The target is the competence protein ComFB from Gammaproteobacteria, or possibly one domain of it: MVLRDTFMFEYEPTFSTDDLLNVSEVIVLSEIERLRQENHPDLPQTDIGLQDVAAIALNNMPPKYICSPIDKASPGEELRKEMDDLRRYARRQILKAIKRVKAHPHD

The starting nanobody, numbered sequentially along its chain: QVQLAESGGGLVQPGGSLRLSCSASGGIFNLLIMGWYRQAPGKQRELVASIFTVKGNFTNYADSVKGRFTISRDNVEKRVYLEMNNLKPEDTAVYYCNAWTFGDDYWGQGTQVTVSS

In silico complex, binder last:
């Protein structure tokens, strides 16, 4: 007889989160992908290593949530400048994260 | 660098339809927003439609084209489309594909759309 573990309570909101976007997350993942295409020498090649880099960088990013469809598709000048500032900051955090992961690899 | 190429322009009668296509090549992994602008002779370039390319299907349209134009994307083919229906003479312009990548704007060379009987 297979013993059943406790039922896990999963938090799933009953409202849509389709419009909720953290721009910092998009930026970090996009910048890591760009570094992969550039063959950055110290970037991990495993999914676990890449996830470690992303997590370290994201934990040091300010979150930037936006919900407005128009802000996503047609951000104004101020929001565009803020996004570009976040991109530059993200690159610095990613490079620091790469060094940290290289020094302390999981695999 | 990123290069954008438009196609699908031409001459069409009022009430007709056209489909513009924009293909992107060269370093396109960070393209966040793509869209279409147009410029008629003697006028400033204006936004027609834009689309967020990452998650969801978030779009914005100029009031003058709502209900008639539809922007869409094909992430596999790396293309953005503008379906233009019920075209009017005032839609006559050069149409430019645009992409924005966190502080950098890229522009195509433009394709002429002429709506005339």
């Amino acid at each position: 007889m297979v013993l059943r573990d406790t039922f896990m309570f999963e938090y799933e909101p009953t409202f849509s989160t389709d419009d909720l976007l953290n721009v910092s997350e998009v930026i970090v993942l996009s910048e890591i992908e760009r570094l992969r295409q550039e063959n950055h020498p110290d970037l991990p090649q495993t999914d676990i290593g890449l996830q470690d880099v992303a997590a370290i960088a994201l934990n040091n990013m300010p979150p930037k949530y936006i919900c407005s469809p128009i802000d996503k598709a047609s951000p104004g000048e101020e929001l565009r400048k803020e996004m570009d500032d976040l991109r530059r900051y993200a690159r610095r955090q990613i490079l620091k994260a790469i060094k940290r992961v290289k020094a302390h690899p999981h695999d | 660098q990123v290069q954008l190429a438009e196609s699908g322009g031409g001459l069409v009668q009022p009430g007709g339809s056209l489909r513009l296509s924009c293909s992107a090549s060269g370093g396109i992994f960070n393209l966040l927003i793509m869209g279409w602008y147009r410029q008629a002779p003697g006028k400033q370039r204006e936004l027609v439609a834009s689309i967020f390319t990452v998650k969801g299907n978030f779009t914005n349209y100029a009031d003058s084209v709502k209900g008639r134009f539809t922007i869409s994307r094909d992430n596999v083919e790396k293309r953005v489309y503008l379906e233009m229906n019920n075209l009017k003479p005032e839609d006559t312009a050069v149409y430019y594909c645009n992409a924005w990548t966190f502080g950098d704007d890229y522009w195509g060379q433009g394709t002429q759309v002429t709506v005339s009987s």

All structures and changes in binding described here were computed, not measured.

The first variant combined N30->D in CDR1 with F58->R in CDR2, and predicted binding was much weaker. N30 had rested against target S30, while the F58 ring lay on target D19, P69 and K72. No reliable pose emerged, so the explanation is an inference: arginine may replace that ring poorly, especially beside a lysine. The new charge at position 30 could also have contributed.

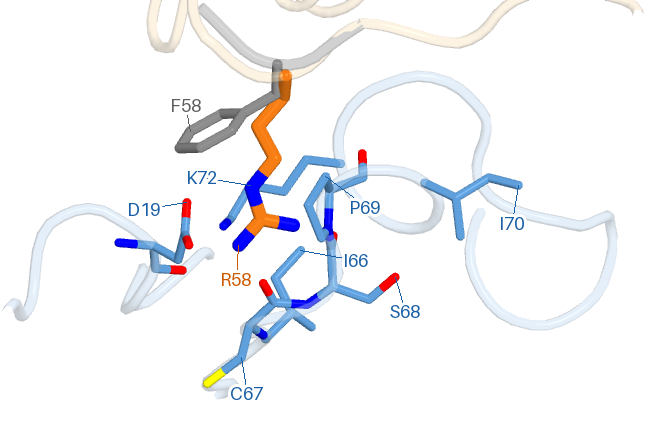
F58->R laid onto the earlier pose near target D19, P69 and K72, with the old side chain gray, the new one orange and target residues blue. Only one of the repeated predictions is pictured each time, with dashes for its possible hydrogen bonds; a bond that most other predictions lack is treated as absent in the text.

F102->L, in CDR3, left predicted binding about the same. Phenylalanine had contacted target I27, M83 and R87, with a backbone hydrogen bond to R87. The smaller leucine kept only the packing on M83 and R87, and the nanobody shifted. Binder I33 moved from target A73 to R80, binder F52 traded target K72 for M83, and binder S50 switched its hydrogen bond from the backbone of target A73 to that of P75. The gains may have offset the losses, and the starting sequence remained the working design.

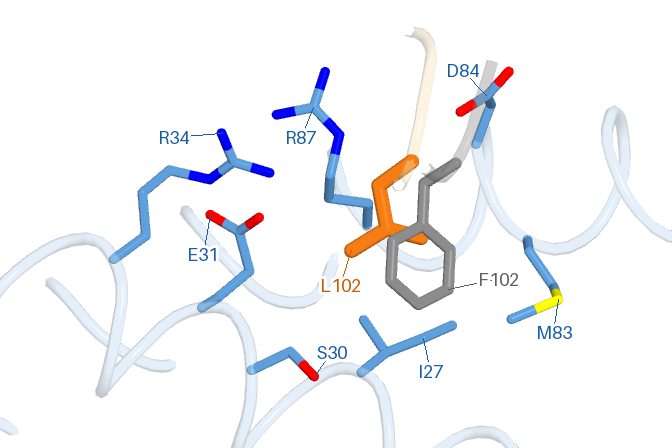
F102->L among target I27, M83 and R87.

With L32->A, S50->N and Y106->F together, the predicted effect was positive, and this became the working design. In CDR2, N50 kept the hydrogen bond to the backbone of target A73 and added one to S74. A32 in CDR1 gave up a faint contact with target V26 and M83, while F106 in CDR3 just grazed target R34.

Elsewhere, binder I28 settled on target E33, binder L31 met target S30, and binder K55 hydrogen-bonded to the backbone of target L20. Binder F29 left target Q37. The gain could not be assigned to any one replacement.

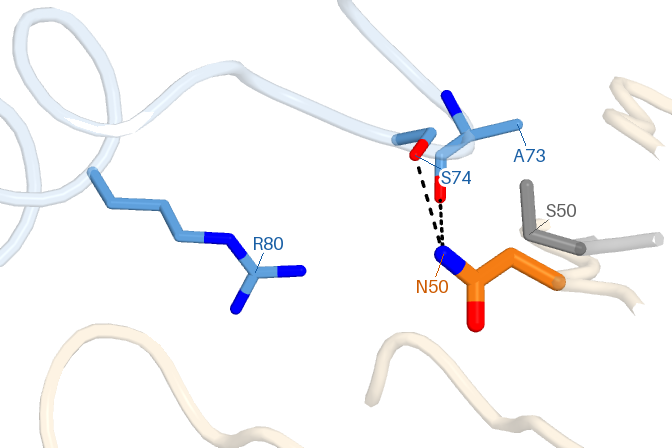
S50->N beside target A73 and S74.

I28->T, in CDR1, underperformed badly in silico. Isoleucine had packed against target E33, and the threonine version could not be placed with confidence. A glutamate has a nonpolar stem beneath its charged tip, and a smaller, more polar residue probably covers that stem less well.

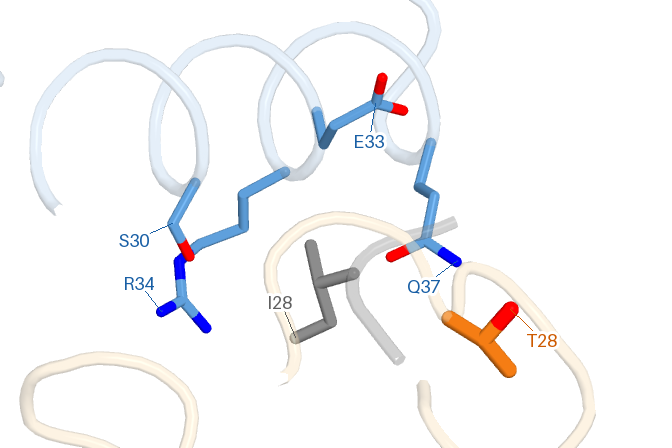
I28->T overlaid on the earlier pose near target E33, R34 and Q37.

The predicted effect of F58->D was strongly negative. The ring had been lying on target P69 and K72, and no dependable pose remained without it. Aspartate might seem a good partner for lysine, but it offers little surface to a proline and would sit near the acidic target D18 and D19. Since the arginine variant also fared poorly, loss of the ring was a plausible common cause.

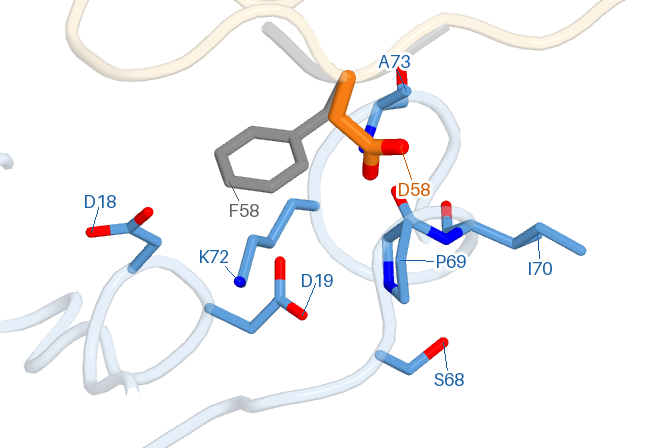
F58->D placed on the earlier pose near target D18, D19, P69 and K72.

Predicted binding was weaker after T101->N in CDR3. Threonine had hydrogen-bonded to target R34 through both its backbone and its side chain, whereas asparagine lost the backbone bond. Binder I28 also came away from target E33, and binder K55 from target L20 and L21. The branched threonine may have held the loop in a shape that suited the wider interface.

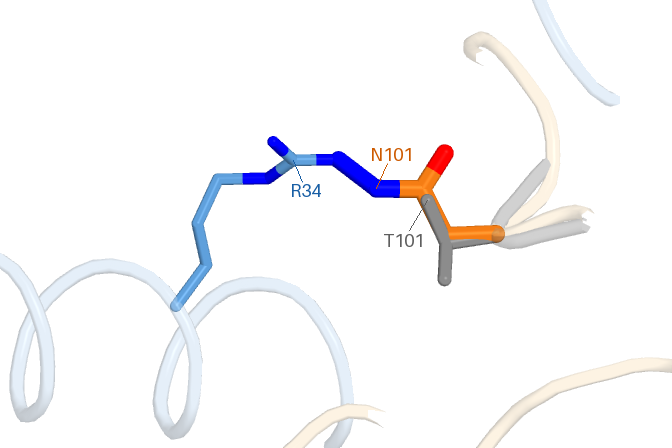
T101->N next to target R34.

The CDR1 pair G26->K and G27->T made predicted binding far weaker. Both glycines had been at the edge of the interface, brushing target Q37 and, for G27, also E33. The variant had no trustworthy pose, and those light contacts did not explain why. Glycine permits backbone angles that other residues resist, so a disturbed loop was one possibility.

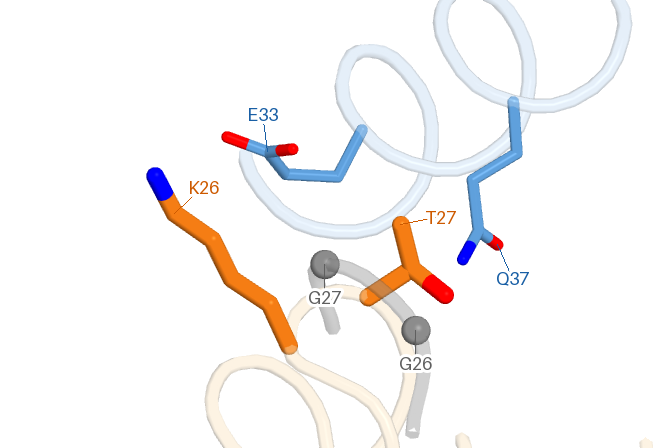
G26->K and G27->T superimposed on the earlier pose by target E33 and Q37.

A variant carrying G27->D, I28->V and T101->V also underperformed by a wide margin in silico, with no convincing pose. Aspartate introduced a negative charge near target E33, and V28 shortened the side chain resting on that residue. V101 kept the shape of threonine but lacked the hydroxyl that had bonded to target R34. Their separate effects were unresolved.

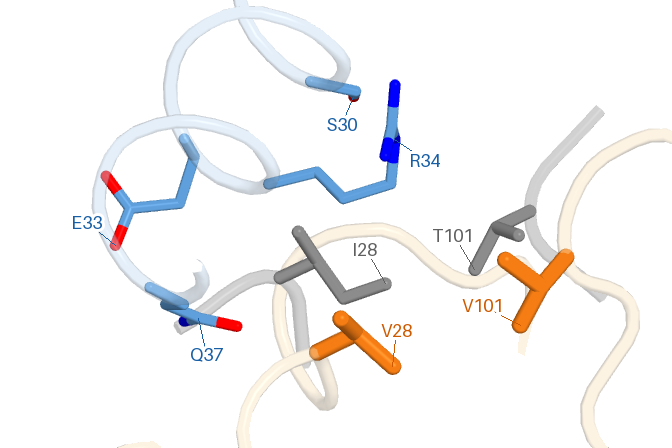
I28->V and T101->V near target S30, E33, R34 and Q37.

Combining N50->S with F102->L had a large negative predicted effect. Serine kept the bond to the backbone of target A73 but lost the one to S74. In the working design, F102 had spread across target V26, I27, S30, M83 and R87, whereas leucine retained only the packing on I27 and the backbone bond to R87. Binder K55 also lost its bond to target L20. Leucine had been neutral earlier, so if it was responsible here, the ring may have mattered more once it covered this broader patch.

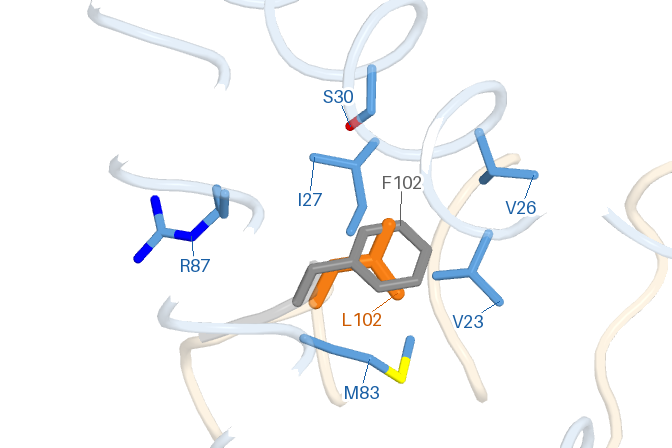
F102->L facing target V26, I27, S30, M83 and R87.

G26->S, F58->S and G103->R together gave much weaker predicted binding and no reliable pose. G26 had only grazed target Q37, and F58 had again been covering target P69 and K72. G103, in CDR3, had lightly touched target D84 and R87, where an arginine could bring crowding or repulsion from R87. The result fitted a need for the ring at 58 without isolating it.

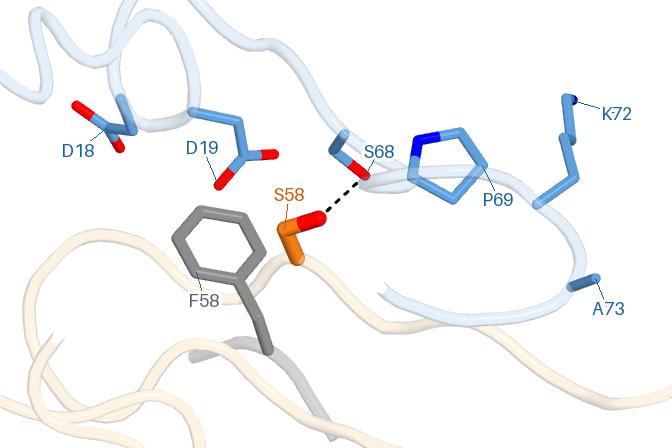
F58->S near target D19, P69 and K72.

For V54->T in CDR2, the predicted effect was sharply negative. Valine had packed on target V26, and the variant could not be confidently positioned. Threonine is nearly the same shape but swaps a methyl for a hydroxyl, which suggests that this spot needs a nonpolar surface.

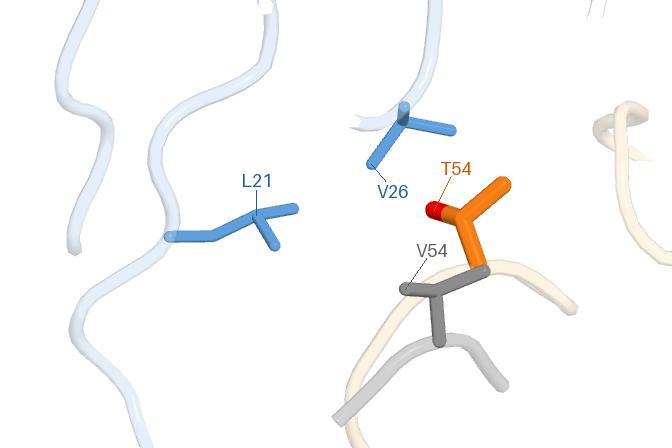
V54->T laid onto the earlier pose beside target L21 and V26.

N50->G outperformed the working design in silico and took its place. Glycine gave up the hydrogen bonds to target A73 and S74, keeping only a faint contact with A73. However, binder K55 exchanged its bond to target L20 for a salt bridge with E25, binder N60 shifted its packing from target S74 to I70, and binder W100 gained target P75. Removing the side chain may have let the surrounding residues seat better, outweighing the lost bonds.

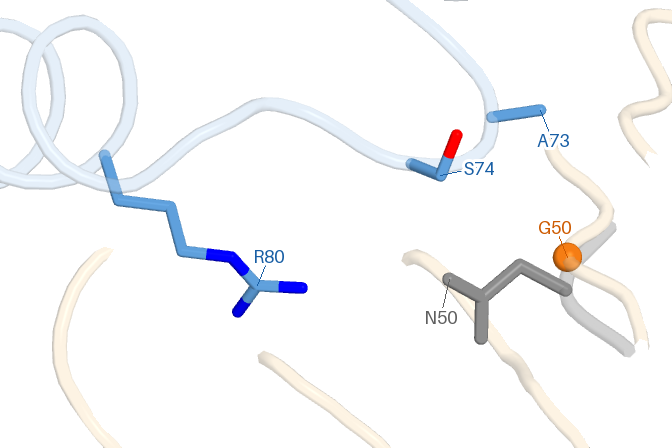
N50->G near target A73, S74 and R80.

Predicted binding became far weaker with G50->P. Glycine had scarcely touched target A73, and proline yielded no credible pose. This position normally lies in a beta strand, where proline's restricted backbone and missing amide hydrogen could disturb the nanobody itself.

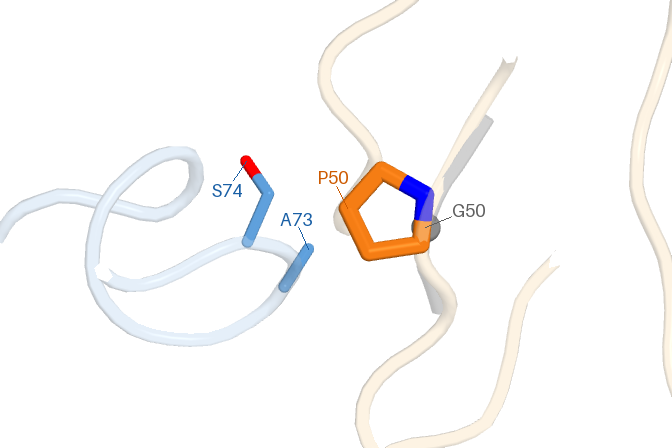
G50->P overlaid on the earlier pose by target A73 and S74.

L31->K, in CDR1, underperformed heavily in silico. Leucine had lain against L29 and S30 on a target helix, and the lysine version had no dependable placement. Although target E33 was nearby, putting a charge on this largely nonpolar contact probably cost more than any attraction returned.

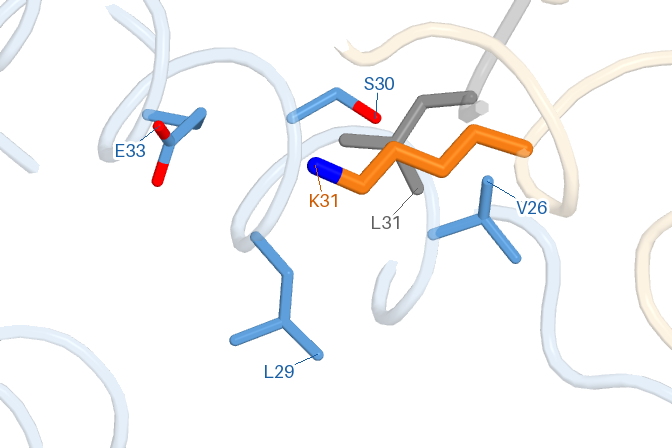
L31->K among target V26, L29, S30 and E33.

I28->V with F106->Y produced essentially no change in predicted binding, so the working design stayed as it was. Valine still packed on target E33, and tyrosine made a marginal contact with target R34 where phenylalanine had no steady one. A smaller nonpolar residue thus seemed acceptable at 28. In hindsight, this pointed toward polarity as the trouble with T28, and toward D27 or V101 in the earlier triple replacement.

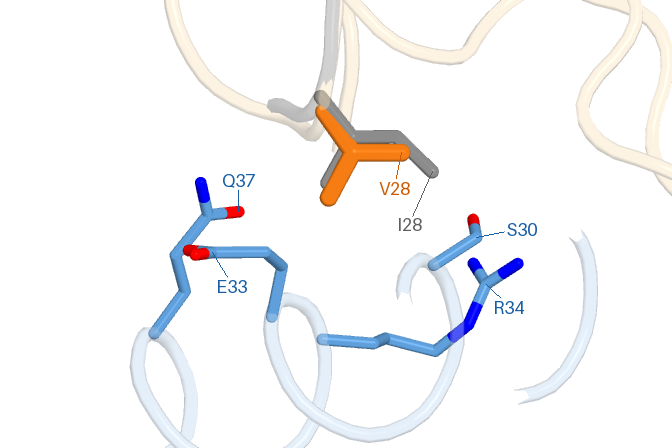
I28->V near target E33, R34 and Q37.

G27->R with F102->Y gave stronger predicted binding and became the working design. Where glycine had only skimmed target Q37, arginine lay along E33, R36 and Q37 and made a backbone hydrogen bond to Q37, despite the like charge of R36 close by. Y102 preserved the ring's packing on target V26, I27, S30, M83 and R87, and restored a backbone bond to R87 that the preceding design lacked. Binder Q1 gained a backbone bond to target Q37, while binder K55 lost its packing on target L21. Either replacement, or both, could have supplied the gain.

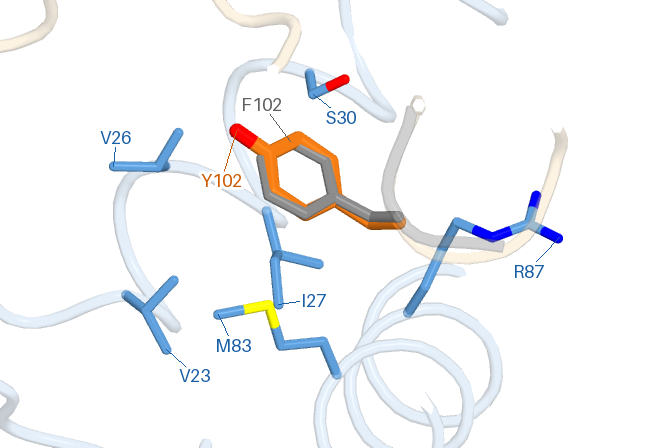
F102->Y against target V26, I27, S30, M83 and R87.

The predicted effect of M34->E in CDR1 plus F52->Y in CDR2 was strongly negative, with no reliable pose. M34 had made little contact with target A73, but it usually points into a nanobody's core, where a charge would be costly. F52 had fitted among target L21, V26 and K72, which may leave no room for a hydroxyl. Either could account for the drop.

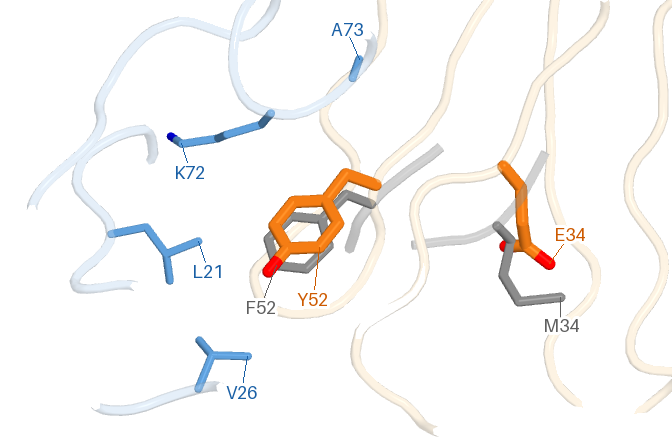
F52->Y and M34->E with target L21, V26, K72 and A73.

I51->V, in CDR2, made predicted binding much weaker. Isoleucine had only brushed target A73, yet the valine version could not be placed confidently. The contacts did not explain this, though the lost carbon may have supported CDR2 from within.

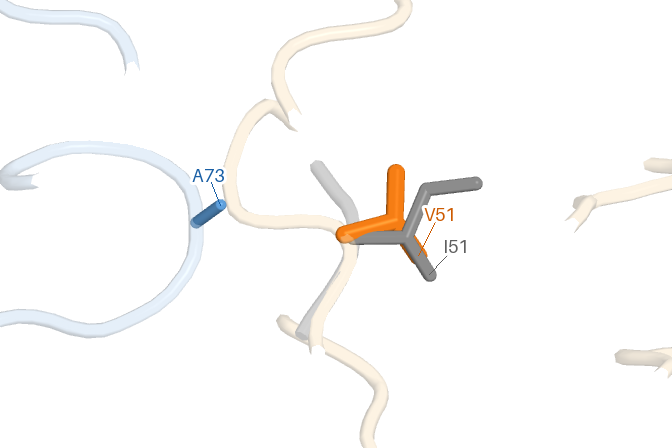
I51->V superimposed on the earlier pose near target A73.

The best design overall carried G27->R, L32->A, S50->G, F102->Y and Y106->F. Its predicted binding was far stronger than that of the starting nanobody, although the modelled interface was only moderately confident.

Its sequence: QVQLAESGGGLVQPGGSLRLSCSASGRIFNLAIMGWYRQAPGKQRELVAGIFTVKGNFTNYADSVKGRFTISRDNVEKRVYLEMNNLKPEDTAVYYCNAWTYGDDFWGQGTQVTVSS

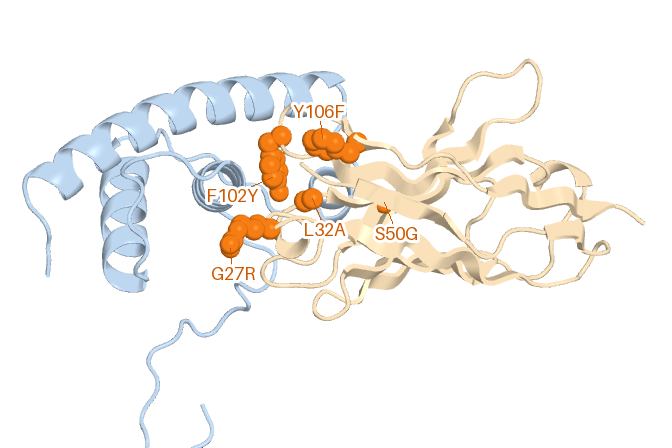
The final complex, with the target pale blue, the binder pale orange and side chains that differ from the start as orange spheres.

For this target, the predictions favored aromatic rings at binder 58, over target P69 and K72, and at binder 102, across target V26, I27, S30, M83 and R87. Binder F52 and W100 added aromatic packing, though neither was tested alone. Along the target helix from V26 to E33, the predictions favored nonpolar side chains: valine at binder 54, leucine at 31, and isoleucine or valine at 28. Glycine did best at binder 50.

The polar contacts in the best model included binder T101 with target R34, binder K55 with target E25, binder D104 with target R34 and R87, and binder R27 with target Q37. The predictions argued against polar or charged replacements at binder 28, 31, 54 and 58, asparagine at 101, proline at 50 and shortening I51. More tentatively, they favored leaving binder G26 and M34 alone.